Mutating an antibody Fv against an S4 domain protein

A proline in a surface loop, with side chains from both antibody chains resting on it, is the landmark of this site. The target is an RNA-binding S4 domain-containing protein from an Acholeplasmataceae bacterium. All structures and changes in binding described here are predictions, not measurements.

Target sequence: MKTTINIDTAYIKLGQFLKYARITDDGAAAKRFLAENPVLVDGVPESRRGRKLYPGMEITVADGVYVIGKS

Starting Fv: VH: QVQLQESGAELMKPGASVKLSCKTSGYNFTLFPMEWLKQRPGHGLEWVGEIRPKDGETKYNEKFKGRATFTADTSSNMAYMQLSSLTTEDSAIYYCARIVASVLKSIIYWGQGTSVTVSS VL: DIVMTQSPSSLSVSAGEKVTLSCKSSQSLVNENRPYLGVAWYQQKPGQAPKLLIYGNSFRFSGVPDRFTGSGSGTDFTLTISSVQAEDLAVYYCQNILSDILTFGAGTKLELK

Modelled complex:
Amino acid sequence: MKTTINIDTAYIKLGQFLKYARITDDGAAAKRFLAENPVLVDGVPESRRGRKLYPGMEITVADGVYVIGKS
Amino acid sequence: QVQLQESGAELMKPGASVKLSCKTSGYNFTLFPMEWLKQRPGHGLEWVGEIRPKDGETKYNEKFKGRATFTADTSSNMAYMQLSSLTTEDSAIYYCARIVASVLKSIIYWGQGTSVTVSS
Amino acid sequence: DIVMTQSPSSLSVSAGEKVTLSCKSSQSLVNENRPYLGVAWYQQKPGQAPKLLIYGNSFRFSGVPDRFTGSGSGTDFTLTISSVQAEDLAVYYCQNILSDILTFGAGTKLELK
């Protein structure tokens, strides 16, 4: 099952997404999380918290699959 | 740092039950399922099953269904496996382990293993 | 259950040699909607828990040396070590990561001559 995360900006950075989805508490935690835990963006490993996520992109992390939506 | 610290070695008799524990730290325990695995010399690795700490949902390998029971305590970040009706074939090292993600079941963190010896 | 078959069961090589370990699945591990599924590979040294080397057929886990390469698709998968070092002596396991039931190969033991 996919969870849609709606944004009202053009994009959200991966580190901001992790905080918004409550996977991490802050930016330092996001950096540490990405160093220690594989995260997939559209099926490809991504470790940079600055990666821009646009509507339609799929993020696989933790117990979920997430899709960026536009509100 | 992610750590999975398992309980100490167990010496058991046939027919008994054992309860193994796995203390987690360094990550949000409720975000990932916990896997349990068995390893015997000459038999490689076997999956015993998994538990989702968030809601207690479990899946068991059919080989162990009815004998293995998983629980999780989110207040203490502890996962448990109880194995009942022990036989000598249950003598093994048991691992708790955490996967990458629920839909990507590659295992990235392993406990140090708990040795269980069942002998008469 | 998806059966994972590894070959050879053991292999003795000299330091610096290139080795290729085989893993075959009883069913195709292709998922067109989730192409990152497939196999994972683990290294286990004596007295230690396994360590993840490769996932998604070919994605190297963080910190794994470049000499380890995963390849293959469908039912045939390989782990290649381009120049074996003494620290690579271990048992190597492949694992199906397509299904909810985790299944492993029996392992390949790598030894030095």

Numbering is sequential along each chain. Antibody residues are marked VH or VL, and unmarked ones belong to the target, where that proline is P38. Each mutant is compared with the baseline, the best design so far, and its mutations carry forward only if it becomes the new baseline.

The first mutant is VH L31M/K54Y/I108T with VL Y55W. VH L31 in CDR-H1 lies against I23 and shares a backbone hydrogen bond with D63, which VH K54 grazes. VH I108 contacts P38, and VL Y55, a framework residue, covers P38 and P45. The mutant ranks far lower, with no reliable binding geometry. Altering two partners of P38 together may be too disruptive.

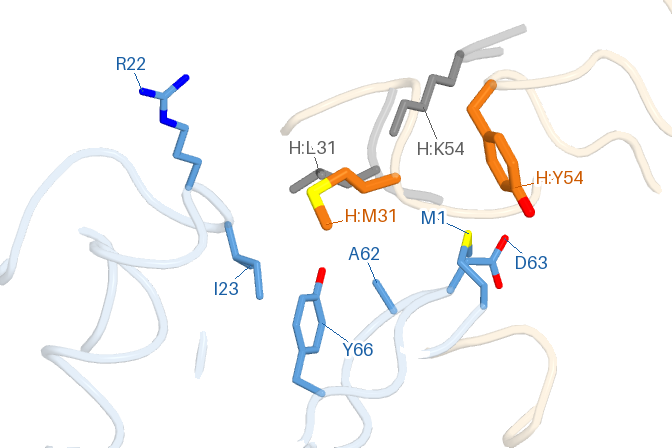
VH L31M/K54Y near I23 and D63, with old side chains gray, new ones orange and target residues blue. Throughout, dashed lines are the polar contacts of just the one model drawn; only those that persist from model to model count as bonds in the text.

VH A101P with VL Y36N/I101P changes a CDR-H3 alanine touching A62, a CDR-L1 tyrosine lying on L40 and G43, and a CDR-L3 residue without steady contact. This is predicted to impair binding severely, and the complex is uncertain. The prolines could distort their loops, while asparagine offers less surface than tyrosine.

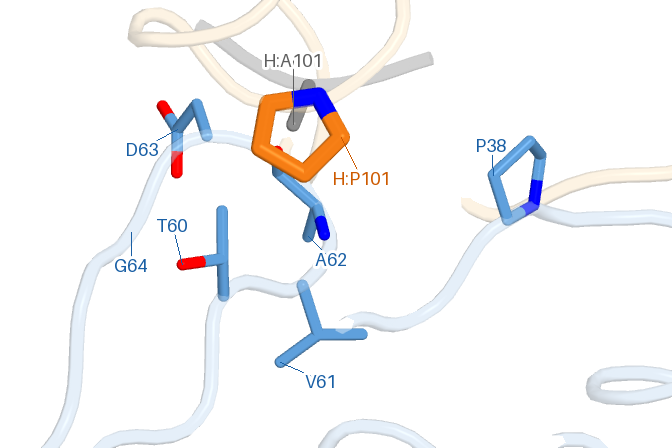
VH A101P beside T60, V61 and A62.

In VH L31W/F32D with VL S62N, the VH residues replaced sit on I23 and on F33 and A62, respectively, while the CDR-L2 serine brushes A35. It scores far below the baseline and has no dependable placement. Putting a charge against hydrophobic F33 is a plausible cause.

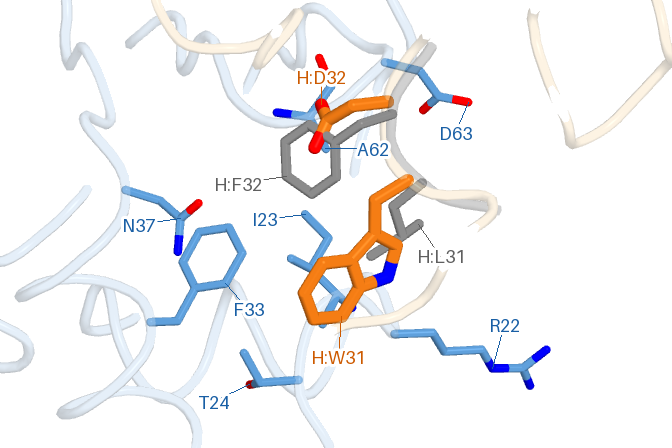
VH L31W/F32D near I23, F33 and A62, overlaid on the earlier design's pose.

VH A101L/S102A/S106A stays within CDR-H3. VH A101 touches A62, VH S102 pairs with the A62 backbone and leans on D63, and VH S106 has no lasting contact. The mutant ranks worse. Its structure is uncertain, but leucine may fit poorly, or the serine hydroxyls may matter.

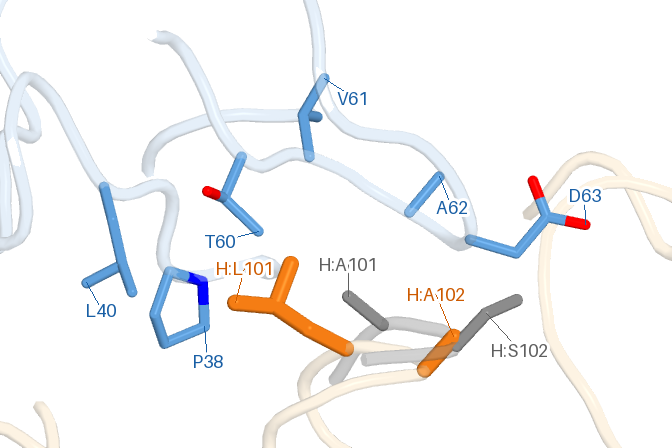
VH A101L/S102A facing T60, A62 and D63.

VH L31D/F32L/Y109E with VL Y36R replaces the side chains on I23, F33 and L40, plus VH Y109, which hydrogen bonds to the E36 backbone. It is expected to reduce affinity sharply. No clear pose emerges, though new acids near D63 and E36 would probably be repelled.

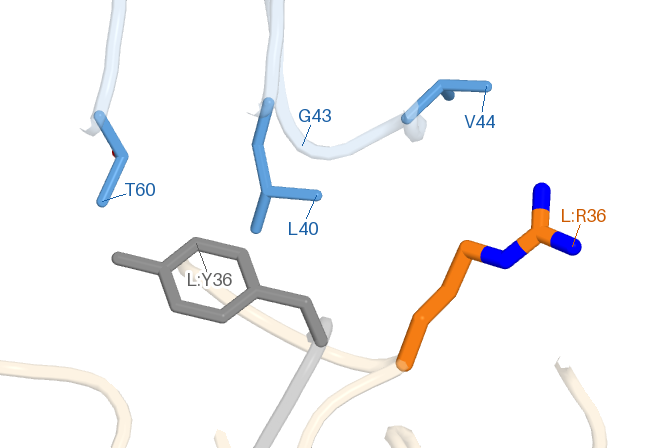
VL Y36R near L40 and G43, overlaid on the earlier design's pose.

VH I108Y changes a single CDR-H3 residue resting on P38. It ranks far worse, and the Fv no longer docks convincingly. The likely explanation is that the space beside the proline accommodates isoleucine but not a long, rigid ring.

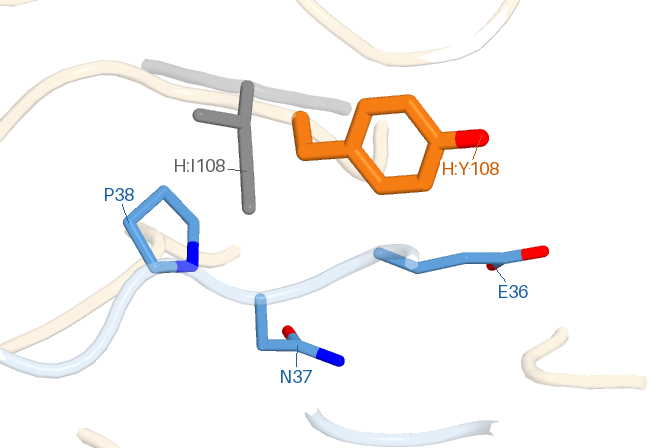
VH I108Y beside E36, N37 and P38.

VH N28R changes a CDR-H1 residue with no steady target contact. It is expected to enhance affinity and becomes the baseline. The arginine hydrogen bonds to the R22 backbone and forms a salt bridge with D25. Its length and charge apparently let it reach partners that asparagine cannot.

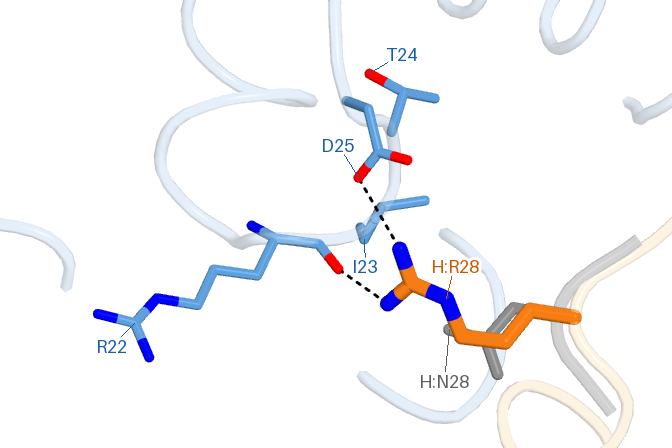
VH N28R near R22 and D25.

VH R28S/R98S/L104I removes that arginine, a second one that hydrogen bonds to N37 from CDR-H3, and a leucine touching L40. The mutant scores far below the baseline, without a trustworthy pose. Serine is probably too short to replace either arginine's interactions.

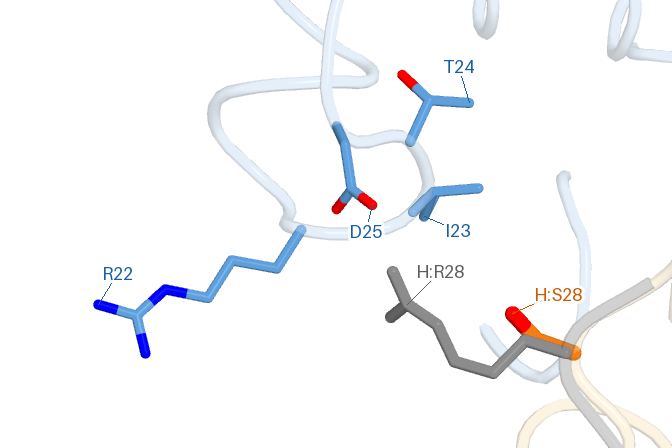
VH R28S near R22 and D25, overlaid on the earlier design's pose.

Next is VH G26K/L31F/S102D with VL F59M. VH G26 skims E36, VH L31 sits on I23, VH S102 now hydrogen bonds to D63 as well as A62, and VL F59 in CDR-L2 rests on P45. It ranks much lower. The phenylalanine adds contact with R22, the methionine still reaches P45, and the lysine finds no steady partner. The aspartate loses the hydrogen bond to D63 and VL Y55 slips off P45, either of which may outweigh the added packing.

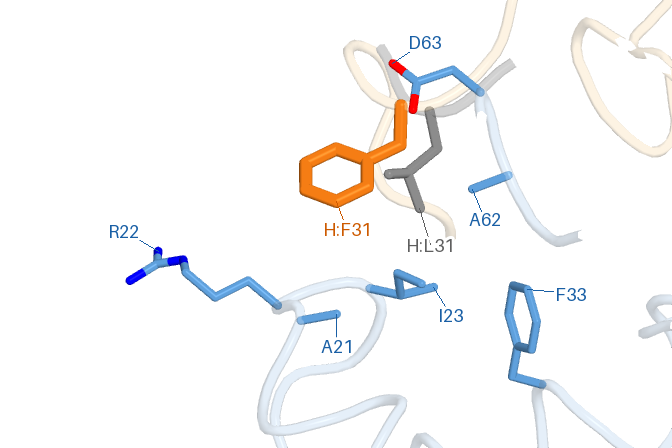
VH L31F near R22, I23 and D63.

VH G26A/L31S with VL Y55S alters the glycine near E36, the leucine on I23 and the tyrosine spanning P38 and P45. Binding is predicted to be greatly impaired, and the geometry is unresolved. Two serines presumably leave too little nonpolar surface for these patches.

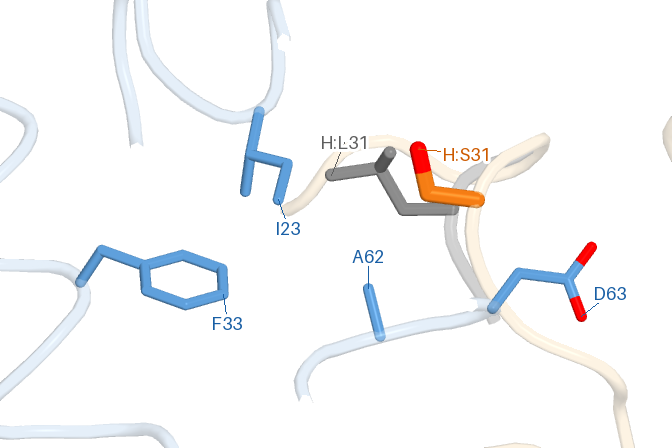
VH L31S near I23 and D63, overlaid on the earlier design's pose.

VH R52F/R98K/A101P changes a CDR-H2 arginine just touching D63, the arginine bonded to N37, and the alanine now lightly contacting T60, V61 and A62. It ranks far worse. With no reliable structure the cause stays open, although both mutants carrying this proline do badly.

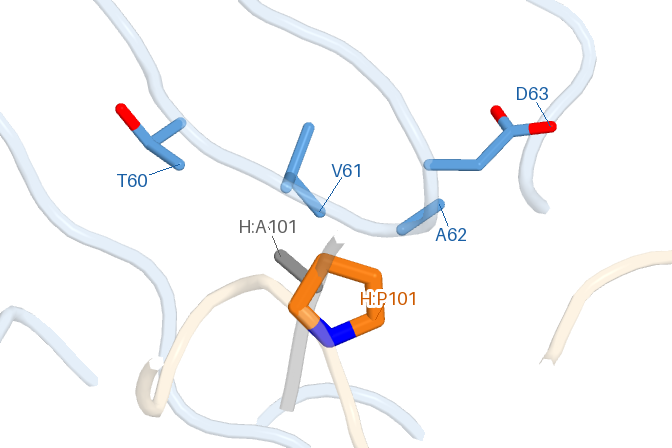
VH A101P alongside T60 through D63.

VH V103L lengthens a CDR-H3 side chain that rests on V65. It scores below the baseline. Leucine touches the same V65, so the contacts do not explain the drop.

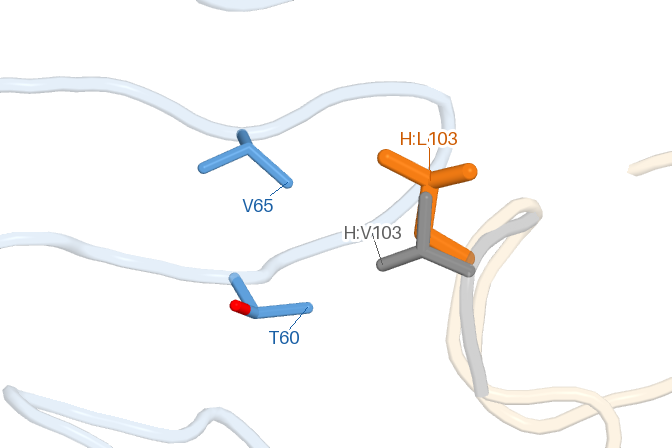
VH V103L near T60 and V65.

VL Y55V replaces only the framework tyrosine on P38 and P45. A large reduction in affinity is expected, and no convincing complex forms in the prediction. Aromatic faces stack well on proline rings, and valine likely cannot span both. Hydrophobicity alone seems insufficient here.

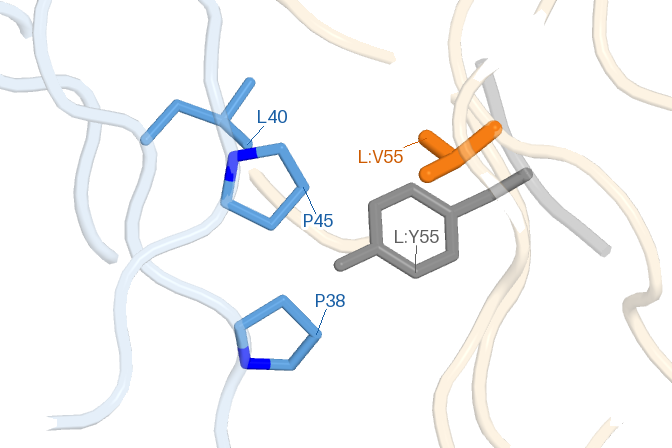
VL Y55V beside P38 and P45.

VH F32M with VL Y36S/F59Y changes the aromatics on F33 and A62, on L40 and G43, and on P45, in that order. The mutant ranks much lower and its placement is uncertain. Losing the first two rings seems a likelier cause than adding a hydroxyl to the third.

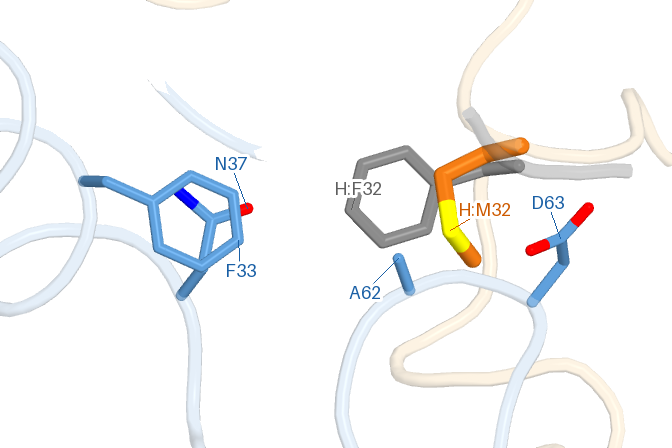
VH F32M near F33 and A62.

VH L31E swaps just the leucine that lies on I23 and bonds to the D63 backbone. It is predicted to impair binding strongly. The backbone bond survives, but the I23 packing disappears and the glutamate sits close to the negative D63. Lost hydrophobic contact and repulsion probably both contribute.

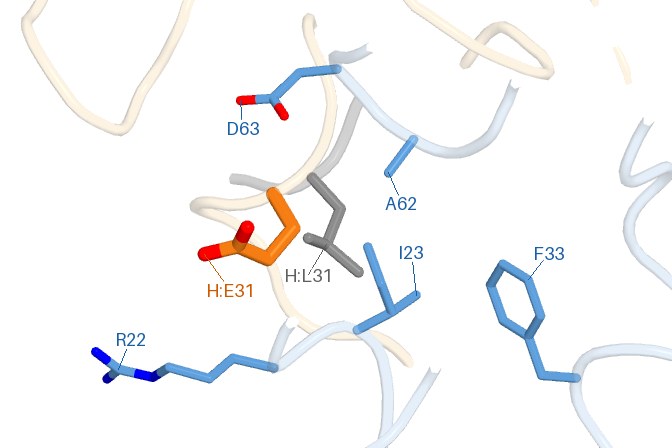
VH L31E near I23 and D63.

Then comes VH I99F/A101N with VL F59Y/F61Y. VH I99 has no steady contact, VH A101 grazes T60 through A62, and the VL phenylalanines lie on P45 and P38, respectively. This mutant ranks higher and becomes the baseline. VH N101 packs against T60, V61 and A62, VL Y59 stays on P45, and VL Y61 moves to E36, hydrogen bonding to its backbone. VH F99 remains out of steady contact. Nearby, VH V103 shifts from V65 toward T60, VH P33 meets D63, and VH Y109 loses its E36 backbone bond. The fuller packing and new hydrogen bond may both help, but no mutation is isolated.

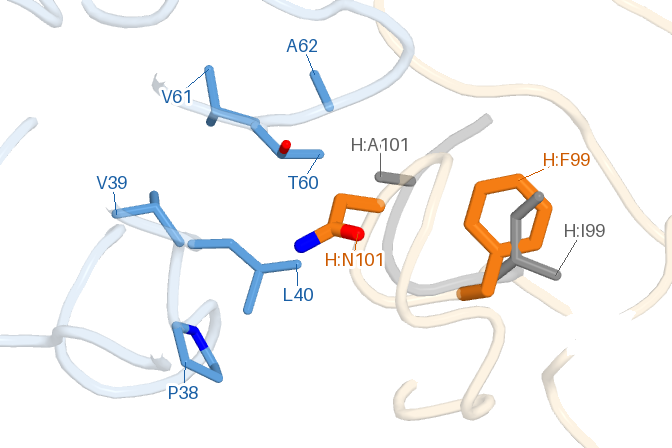
VH A101N/I99F with P38, T60, V61 and A62.

VH D55N/V100I with VL N33K changes two loop residues lacking steady contacts and the CDR-H3 valine on P38. It scores above the baseline and replaces it. The isoleucine stays on P38, and the other two still have no steady partner. The contacts give no clear reason, though a snugger fit or more positive charge near an acidic site could contribute.

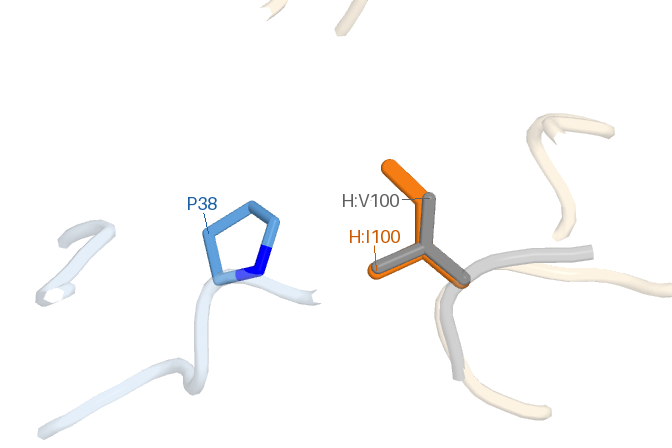
VH V100I against P38.

VH R98K/V103E with VL Y61H/S62T alters the hydrogen bond partner of N37, the valine on T60, and the CDR-L2 residues bonded to the backbones of E36 and A35. It ranks far lower. Lysine and threonine keep their hydrogen bonds, but histidine loses the one to E36. The glutamate bonds to T60 yet approaches the negative E58. That repulsion and the lost bond probably outweigh the contacts gained.

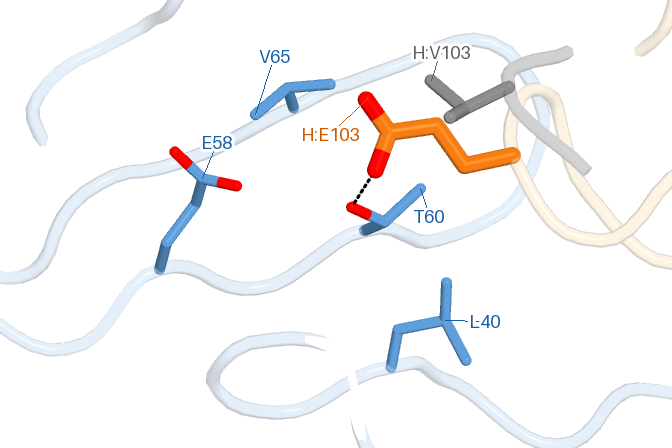
VH V103E near E58 and T60.

The best design overall carries VH N28R/D55N/I99F/V100I/A101N and VL N33K/F59Y/F61Y. It ranks far better than the start and has a confidently predicted interface. In this model VH R52 forms a salt bridge with D63, while VH R28 keeps its R22 backbone bond but lies near that residue's positive charge and no longer pairs with D25.

Its sequence: VH: QVQLQESGAELMKPGASVKLSCKTSGYRFTLFPMEWLKQRPGHGLEWVGEIRPKNGETKYNEKFKGRATFTADTSSNMAYMQLSSLTTEDSAIYYCARFINSVLKSIIYWGQGTSVTVSS VL: DIVMTQSPSSLSVSAGEKVTLSCKSSQSLVNEKRPYLGVAWYQQKPGQAPKLLIYGNSYRYSGVPDRFTGSGSGTDFTLTISSVQAEDLAVYYCQNILSDILTFGAGTKLELK

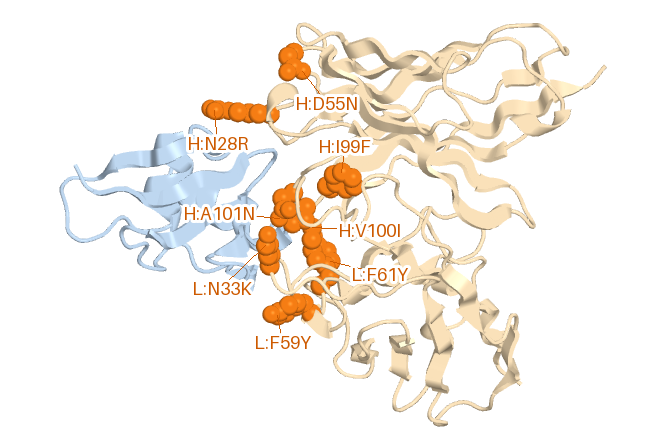
The whole final complex, with the target pale blue, the Fv pale orange and changed side chains as orange spheres.

For this target, the predictions favor covering P38 and P45 with tyrosines at VL 55 and 59, supported by aliphatic residues at VH 100 and 108. They favor leucine at VH 31 for I23, and aromatics at VH 32 for F33 and VL 36 for L40, though those two rings are only changed alongside other mutations. The polar contacts call for arginines at VH 28 and 98, serine at VH 102, and tyrosines at VH 109 and VL 61 near E36. Asparagine at VH 101 and valine at VH 103 suit the stretch from T60 to A62.

The predictions disfavor acids near D63, E36 or E58, tyrosine at VH 108, and shrinking VL Y55. Proline at VH 101 is also suspect. The clearest single gain comes from giving an idle edge position the reach to make polar contacts while leaving the packed center intact.